# Side-chain changes in a minibinder against biotin carboxyl carrier protein

The target, from the biotin carboxyl carrier protein of acetyl-CoA carboxylase: MAATQVDEEQHQETYFTIVSPMVGTFYRSPAPNEPYFIELHDNVTTNQSVCIVEAMKLMNEIEAEVSGEVVEILVENGAIIDCGQALMKIKPAN

The starting design, a 75-residue helical minibinder: MSEEEISEAFEEEIENLMEWYKENGNASEFIERLEELVEKYEALLSEEEFDEVAEHGQKEWLEFFEEILKERAAR

Predicted starting complex, target first:
């Protein structure tokens, strides 16, 4: 059938994928004994910090570009990540 | 070597590492080499000078990585 009647099936969740702007080490918290910025299924707002990518001891806080629900976290804390690598997925609000 | 000359050497090595990454593209090896540079130059520079070079280098890296991402998207 036409996609308009089955928009919910064809309405693949249009997720916003947060990607790393650089090579570095992925951290879910600002420091080893601090709580994670976010957890799976948390709601986040635009410009909210969601993780850090660290290189040369410089911490780059990565911010959500949209408001929504964190539906997937693709990388483990402490993992080395590449430029452009997908880090997490946000289901946009509304 | 003066602290200025050491700082210039550090900056040059950061640039060389970026050139290597552009041609060879391995994140794990990039981080390994970067950690070696950090360890070397932390021992040679004051904390203030090291931080200054690292911040400058990171700004250039972001422009460089942005360019790489644009090239990948343009395939």
């Amino acid at each position: 059938m036409a996609a308009t009647q089955v928009d919910e099936e064809q309405h693949q969740e249009t997720y916003f994928t947060i990607v790393s702007p650089m090579v570095g080490t992925f951290y879910r918290s600002p420091a080893p004994n601090e709580p994670y910025f976010i957890e799976l299924h948390d709601n986040v707002t635009t410009n909210q910090s969601v993780c850090i990518v660290e290189a040369m001891k410089l911490m780059n806080e990565i911010e959500a570009e949209v408001s929504g629900e964190v539906v997937e976290i693709l990388v483990e804390n402490g993992a080395i990540i590449d430029c452009g690598q997908a880090l997490m997925k946000i289901k946009p609000a509304n | 070597m003066s602290e200025e000359e050491i700082s210039e050497a550090f900056e040059e090595e950061i640039e060389n590492l970026m050139e290597w990454y552009k041609e060879n593209g391995n994140a794990s090896e990039f981080i390994e080499r970067l950690e070696e540079l950090v360890e070397k130059y932390e021992a040679l520079l004051s904390e203030e000078e090291f931080d200054e070079v690292a911040e400058h280098g990171q700004k250039e890296w972001l422009e460089f990585f942005e360019e790489i991402l644009k090239e990948r998207a343009a395939r």

The site spans three stretches of the target, around Met22–Gly24, Ala55–Asn60 and Ile80–Gly84. It is largely hydrophobic, with charges at Lys57 and Asp82. All structures and binding outcomes here come from computation, and none from experiment. Each variant is made from, and compared with, the running best, initially the starting design.

## 1. p.Ala27Ile, p.Gln58Ile, p.Trp61Tyr

Binder Ala27 touches target Val23 and Asp82; Gln58 meets target Leu58 and hydrogen-bonds to Asn60; Trp61 lies against target Met22, Ala55 and Met56. Incorporating these changes is predicted to reduce affinity sharply. No reliable binding arrangement emerges. Isoleucine may crowd position 27, or tyrosine may cover too little of the surface beneath tryptophan.

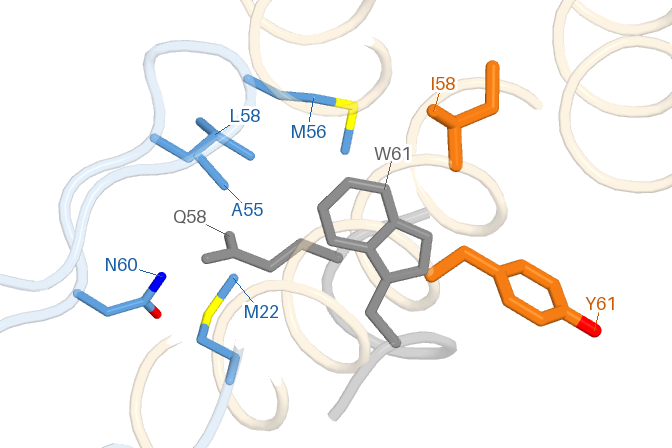
p.Trp61Tyr and p.Gln58Ile laid onto the earlier pose, with old side chains gray, new ones orange, and target Met22, Ala55, Met56, Leu58 and Asn60 blue. Here and below, any dashes link polar atoms that lie close in one sampled model; the description keeps to bonds found in a majority of the models.

## 2. p.Lys22Arg, p.Ile31Met, p.Phe65Gln

Here the changes affect binder Lys22, without steady contact; Ile31, on target Val23, Gly24 and Ile80; and Phe65, on target Met22, Val23 and Cys83. Predicted binding is diminished. Binder Arg22 stays free, Met31 keeps the same partners, and Gln65 trades packing on target Val23 for a hydrogen bond to its backbone, while binder Trp61 gains that packing. These contacts do not explain the decline.

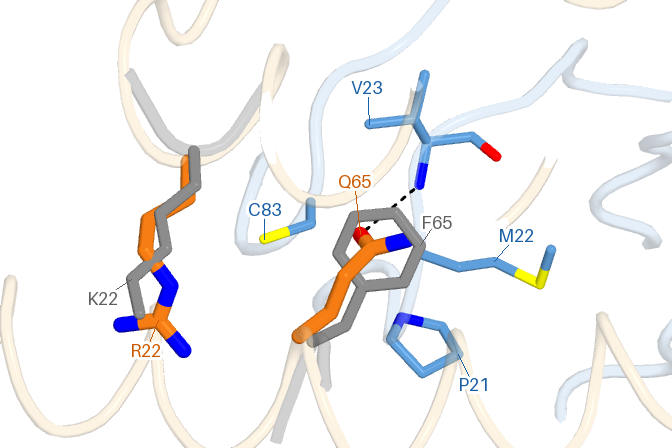
p.Phe65Gln and p.Lys22Arg, with target Pro21, Met22, Val23 and Cys83.

## 3. p.Tyr21Leu, p.Glu42Ser, p.Glu55Arg

Binder Tyr21 touches target Val23 and hydrogen-bonds to Asp82, Glu42 forms a salt bridge with target Lys57, and Glu55 rests on target Leu58. The modelled variant is likely a far poorer binder than the running best. It cannot be placed confidently, perhaps because removing two acids and adding arginine disfavors approach to target Lys57.

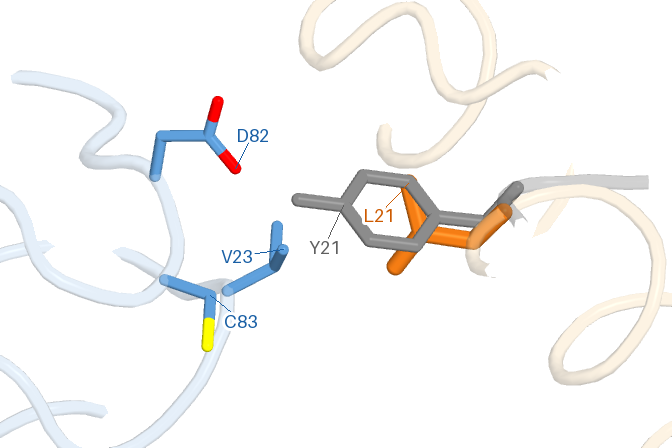
p.Tyr21Leu on the earlier pose, with target Val23, Asp82 and Cys83.

## 4. p.Ala27Phe, p.Glu55Val, p.Gln58Gly, p.Arg72Glu

Binder Ala27 meets target Val23 and Asp82, while Glu55 and Gln58 share target Leu58. Gln58 also hydrogen-bonds to target Asn60, and Arg72 to the target's Cys83 backbone. Incorporating all four changes is expected to lower affinity greatly. The complex is unresolved. Glycine may weaken the third helix, and glutamate cannot replace arginine as a hydrogen-bond donor.

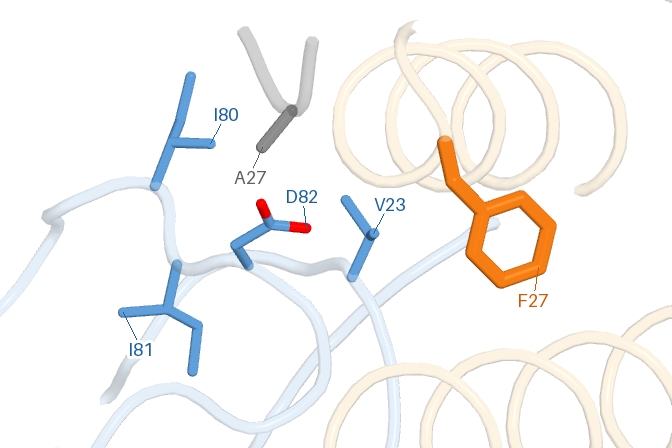
p.Ala27Phe on the earlier pose, with target Val23 and Ile80–Asp82.

## 5. p.Tyr21Phe, p.Phe65Asn, p.Leu69Ile

Here three binder residues are examined: Tyr21, on target Val23 and Asp82; Phe65, on target Met22, Val23 and Cys83; and Leu69, on target Cys83 and Gly84. Computed binding is enhanced, and all three changes are carried forward.

Phe21 keeps target Val23 but loses the hydrogen bond to Asp82. Asn65 bonds to the target's Val23 backbone while retaining Met22 and Cys83, and Ile69 adds target Pro21. Binder Gln58 gains target Met22 and hydrogen bonds to the Ala55 and Leu58 backbone, although binder Phe30 and Val38 lose contacts. A short amide at 65 may let the third helix settle closer, but no single change can be credited.

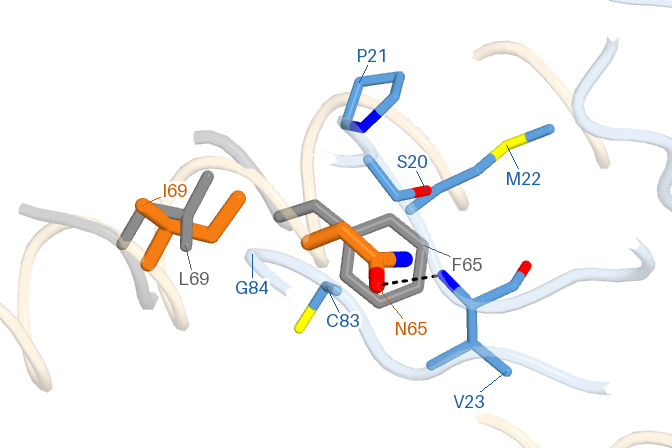
p.Phe65Asn and p.Leu69Ile, with target Ser20–Val23, Cys83 and Gly84.

## 6. p.Ile31Gly, p.Glu42Thr, p.Asn65Val

Binder Ile31 covers target Val23, Gly24 and Ile80, Glu42 pairs with target Lys57, and Asn65 bonds to the target's Val23 backbone. The prediction is a much poorer binder than the running best. No dependable pose remains, plausibly because hydrophobic bulk, a charge and a hydrogen-bonding amide disappear together.

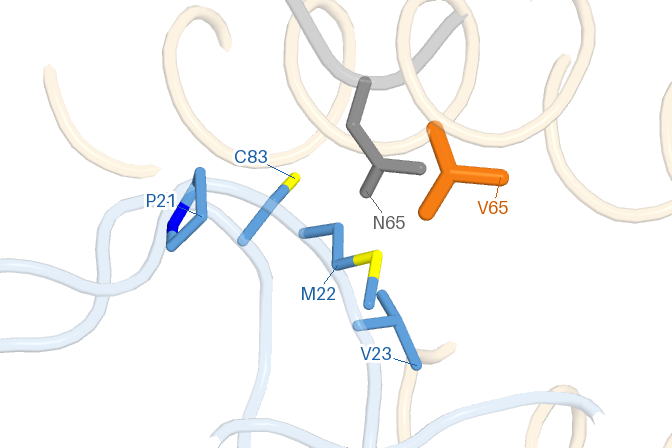
p.Asn65Val on the earlier pose, with target Pro21–Val23 and Cys83.

## 7. p.Met1Pro, p.Ile31Met, p.Glu39Asp, p.Gln58Phe

Binder Met1 and Glu39 lack steady contacts, and Ile31 touches target Val23, Gly24 and Ile80. Gln58 meets target Met22 and Leu58 and bonds to the Ala55 and Leu58 backbone. Incorporating these changes is predicted to boost affinity, and the variant becomes the running best.

Binder Pro1 and Asp39 remain unengaged, Met31 additionally reaches target Ala55, and Phe58 lies against target Met22, Ala55, Leu58 and Asn60. Burying an aromatic ring may outweigh the lost hydrogen bonds. Met31 also appears in the less favored variant 2, so its own contribution is uncertain.

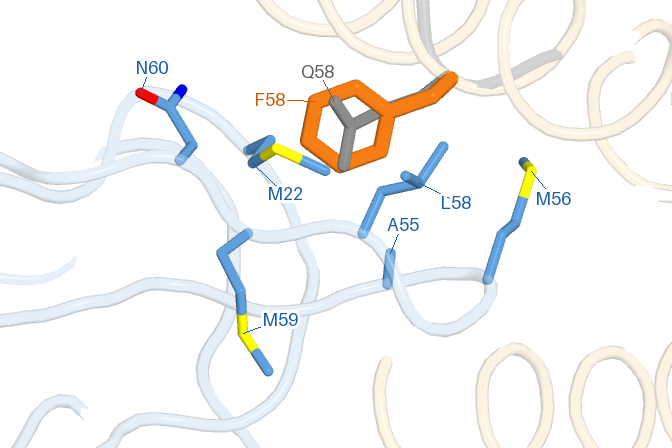
p.Gln58Phe, with target Met22, Ala55, Met56 and Leu58–Asn60.

## 8. p.Ser28Lys, p.Val38Thr, p.Glu55Lys

Here the changes fall on binder Ser28, grazing target Ile80; Val38, on target Met56 and Lys57; and Glu55, on target Leu58. Predicted binding is essentially unaffected, and the running best stands. Lys28 and Lys55 keep their predecessors' contacts, while Thr38 loosens its hold. Binder Asp39 gains a salt bridge to target Lys57, which binder Phe50 also touches, possibly compensating.

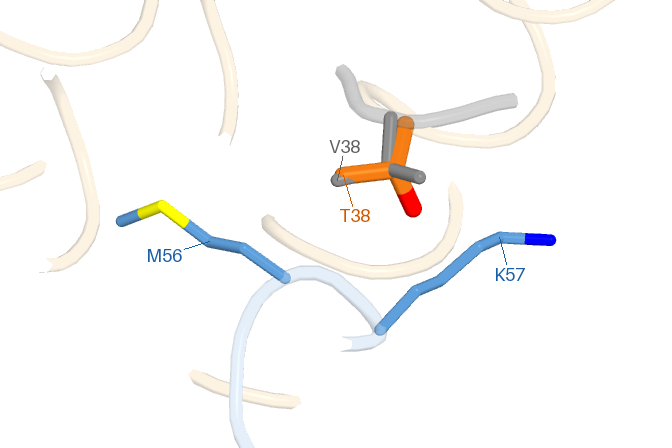
p.Val38Thr, with target Met56 and Lys57.

## 9. p.Ala27Trp, p.Met31Thr, p.Leu34Ser

Along the binder's second helix, Ala27 meets target Val23 and Asp82; Met31 spans target Val23, Gly24, Ala55 and Ile80; and Leu34 touches target Met56. As modelled, the variant binds far more poorly than the running best. Trp27 adds target Ile80 and Ile81, but Thr31 retains only Ile80. Ser34 scarcely reaches target Met56, which binder Ile14 loses. Added bulk at 27 apparently cannot offset this thinner hydrophobic face.

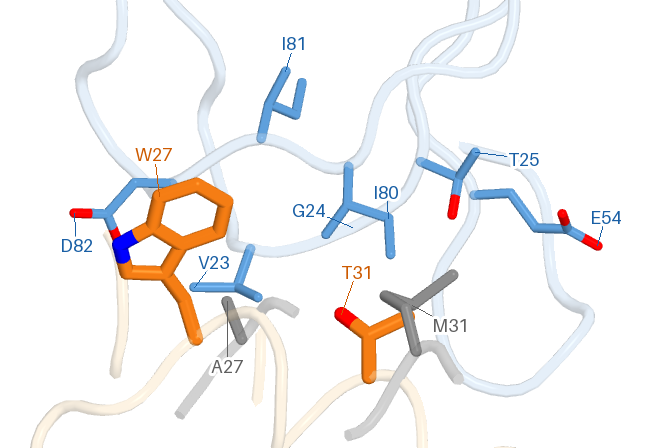
p.Met31Thr and p.Ala27Trp, with target Val23–Thr25 and Ile80–Asp82.

## 10. p.Phe58Met, p.Leu62Gln, p.Ile68Phe

Binder Phe58 covers target Met22, Ala55, Leu58 and Asn60; Leu62 touches target Pro21 and Met22; Ile68 meets target Cys83. Incorporating these changes is expected to cut affinity substantially. Phe68 keeps its partner, but Met58 loses target Asn60 and Gln62 loses target Pro21. Binder Glu55 and Trp61 release target Leu58 and Met56, respectively, suggesting a less snugly seated third helix.

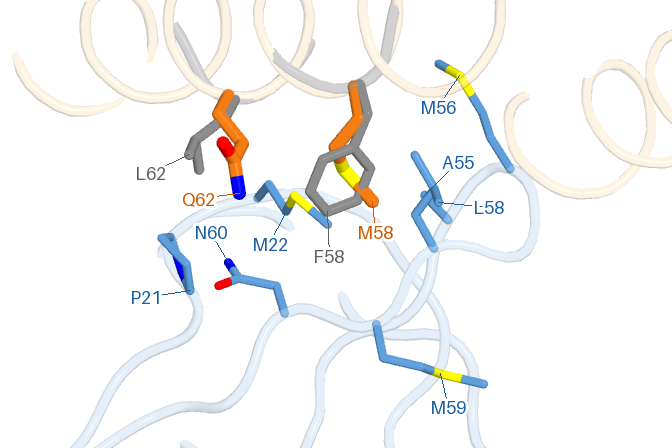
p.Phe58Met and p.Leu62Gln, with target Pro21, Met22, Ala55, Leu58 and Asn60.

## 11. p.Ala54Gly, p.Gly57Ser, p.Leu62Val, p.Ile69Leu

Here binder Ala54 and Gly57, both skimming target Met56, change alongside Leu62, on target Pro21 and Met22, and Ile69, on target Pro21, Cys83 and Gly84. Computed binding is greatly diminished. Ser57 now contacts target Met56, but Val62 only brushes target Met22 and Leu69 loses target Gly84. Binder Ile14, Glu55 and Phe58 each shed a contact too. Side-chain length and branching probably matter even among hydrophobic residues.

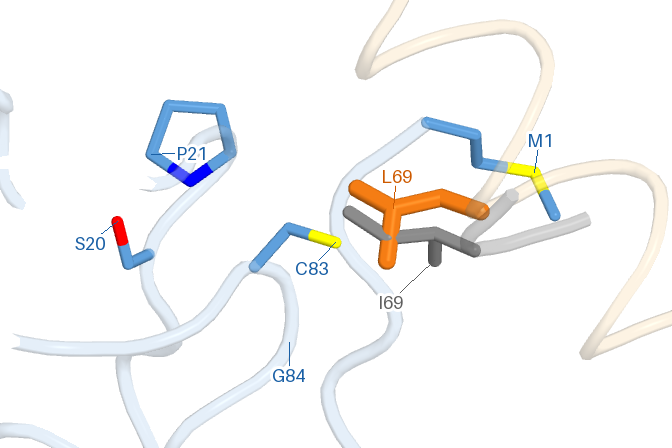
p.Ile69Leu, with target Ser20, Pro21, Cys83 and Gly84.

## 12. p.Leu34Phe, p.Glu42Arg, p.Asn65Asp, p.Arg72Lys

Binder Leu34 touches target Met56, and Asn65 bonds to the target's Val23 backbone. Binder Glu42 and Arg72 form salt bridges with target Lys57 and Asp82, respectively. The prediction is a far weaker binder than the running best. Its placement is uncertain. Arg42 may repel target Lys57, and Asp65 would bring charge into a largely nonpolar patch.

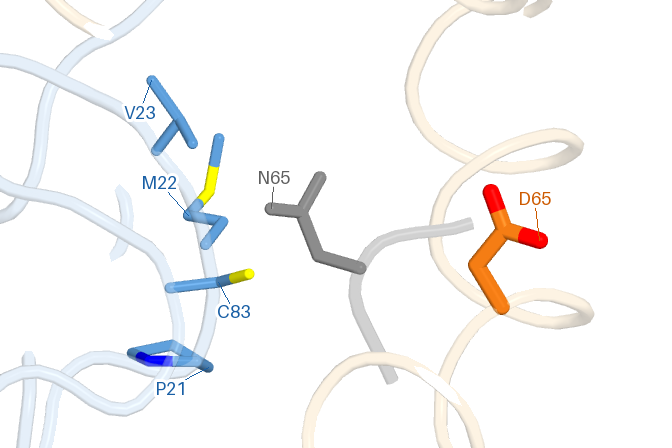
p.Asn65Asp on the earlier pose, with target Pro21–Val23 and Cys83.

## 13. p.Ala27Lys, p.Leu34Ile, p.Leu62Gly, p.Asn65Leu

Binder Ala27 adjoins target Val23 and Asp82, Leu34 meets target Met56, Leu62 covers target Pro21 and Met22, and Asn65 bonds to target Val23. Incorporating these changes is predicted to reduce affinity severely. No convincing complex forms, possibly because glycine removes packing and leucine cannot supply asparagine's hydrogen bond.

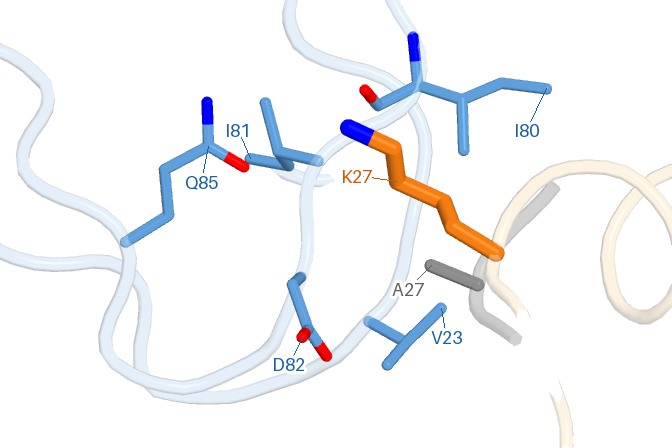
p.Ala27Lys on the earlier pose, with target Val23, Ile80–Asp82 and Gln85.

## 14. p.Phe21Arg, p.Ser28Trp, p.Met31Tyr, p.Arg72Lys

Here the changes involve binder Phe21 and Met31, which share target Val23; Ser28, grazing target Ile80; and Arg72, bonded to target Asp82 and Cys83. Modelled binding is strongly diminished. New contacts cannot be assigned reliably. Two added rings may crowd the surface near target Ile80, while arginine would place charge beside target Val23.

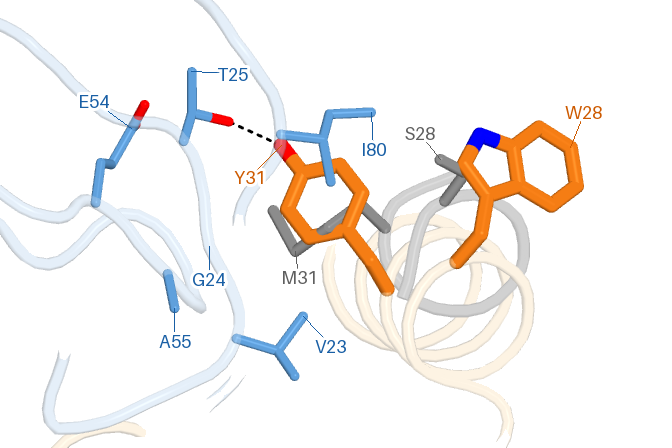
p.Met31Tyr and p.Ser28Trp on the earlier pose, with target Val23–Thr25, Ala55 and Ile80.

## 15. p.Ala27Asp, p.Phe58Met, p.Leu62Phe

Binder Ala27 sits against target Val23 and Asp82, while Phe58 and Leu62 share target Met22. The computed variant is likely a much poorer binder than the running best. It finds no trustworthy orientation. Asp27 may repel target Asp82, and moving the ring from 58 to 62 may spoil the fit.

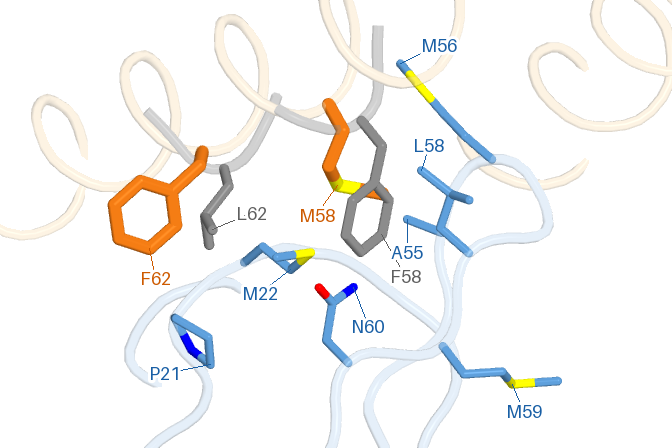
p.Phe58Met and p.Leu62Phe on the earlier pose, with target Pro21, Met22, Ala55, Leu58 and Asn60.

## 16. p.Ala27Pro, p.Leu34Tyr, p.Glu42Thr, p.Glu55Lys

Binder Ala27 touches target Val23 and Asp82; binder Leu34, Glu42 and Glu55 engage target Met56, Lys57 and Leu58, respectively. Incorporating these changes is expected to lower affinity steeply. Pro27, Tyr34 and Lys55 keep their partners, but Thr42 disengages and binder Met31 loses target Ala55. Binder Glu35 takes over the salt bridge, so helix strain from proline or crowding by tyrosine may contribute.

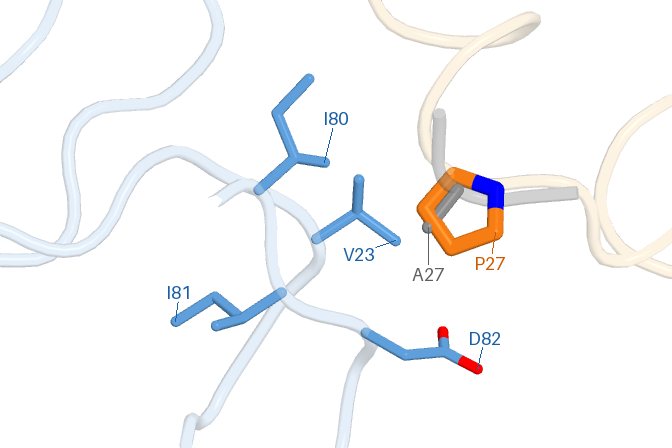
p.Ala27Pro, with target Val23 and Ile80–Asp82.

## 17. p.Asn16Glu, p.Glu35Thr, p.Ala54Val, p.Trp61Asn

Here binder Asn16 and Glu35, without steady contacts, change with Ala54, skimming target Met56 and Leu58, and Trp61, which covers target Met22, Val23 and Met56 and bonds to the Val23 backbone. Predicted binding is greatly diminished. No secure pose results. Losing the indole that bridges two target segments is a plausible cause, though not isolated.

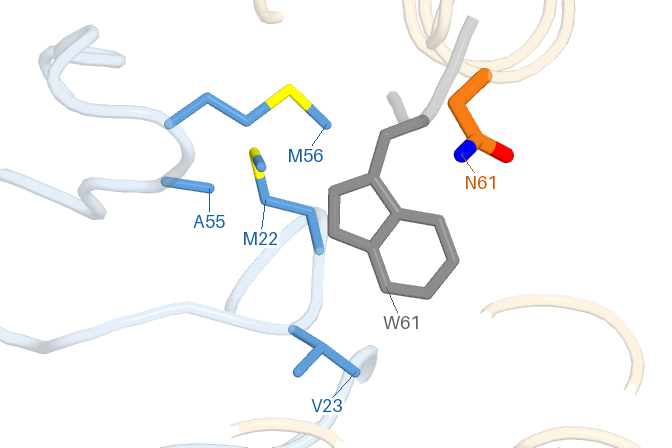
p.Trp61Asn on the earlier pose, with target Met22, Val23, Ala55 and Met56.

## The design and the target's preferences

Variant 7 is the overall best, with a confidently modelled interface and far better predicted binding than the start. It carries p.Met1Pro, p.Tyr21Phe, p.Ile31Met, p.Glu39Asp, p.Gln58Phe, p.Phe65Asn and p.Leu69Ile.

Its sequence: PSEEEISEAFEEEIENLMEWFKENGNASEFMERLEELVDKYEALLSEEEFDEVAEHGFKEWLEFNEEIIKERAAR

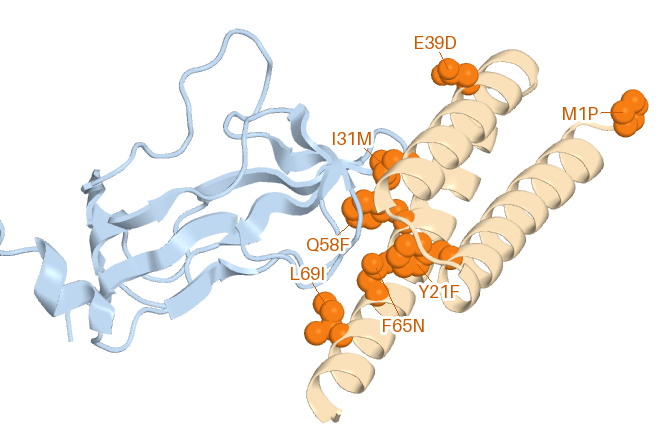
The final complex, with target pale blue, binder pale orange, and side chains differing from the start as orange spheres.

Because changes come in groups, preferences at single positions remain inferences. The predictions favor a continuous hydrophobic face. On the binder's first two helices, Phe21, a small Ala27 and methionine or isoleucine at 31 surround target Val23, while Ile14, Leu34 and Val38 cover target Met56. On the third, aromatic Phe58 and Trp61 bridge target Met22 and the Ala55–Asn60 segment, and aliphatic Leu62 and Ile69 meet target Pro21.

They also favor a few well-placed polar groups on the binder: a short, neutral amide at 65 for the target's Val23 backbone, glutamate at 42 for target Lys57, and arginine at 72 for target Asp82 and the Cys83 backbone. Binder positions 28 and 55 appear to tolerate lysine, and 38 threonine. The predictions disfavor combinations that shrink the central hydrophobic residues, put bulk, charge or proline at 27, introduce glycine into the contacting helices, or set like charges against target Lys57 or Asp82.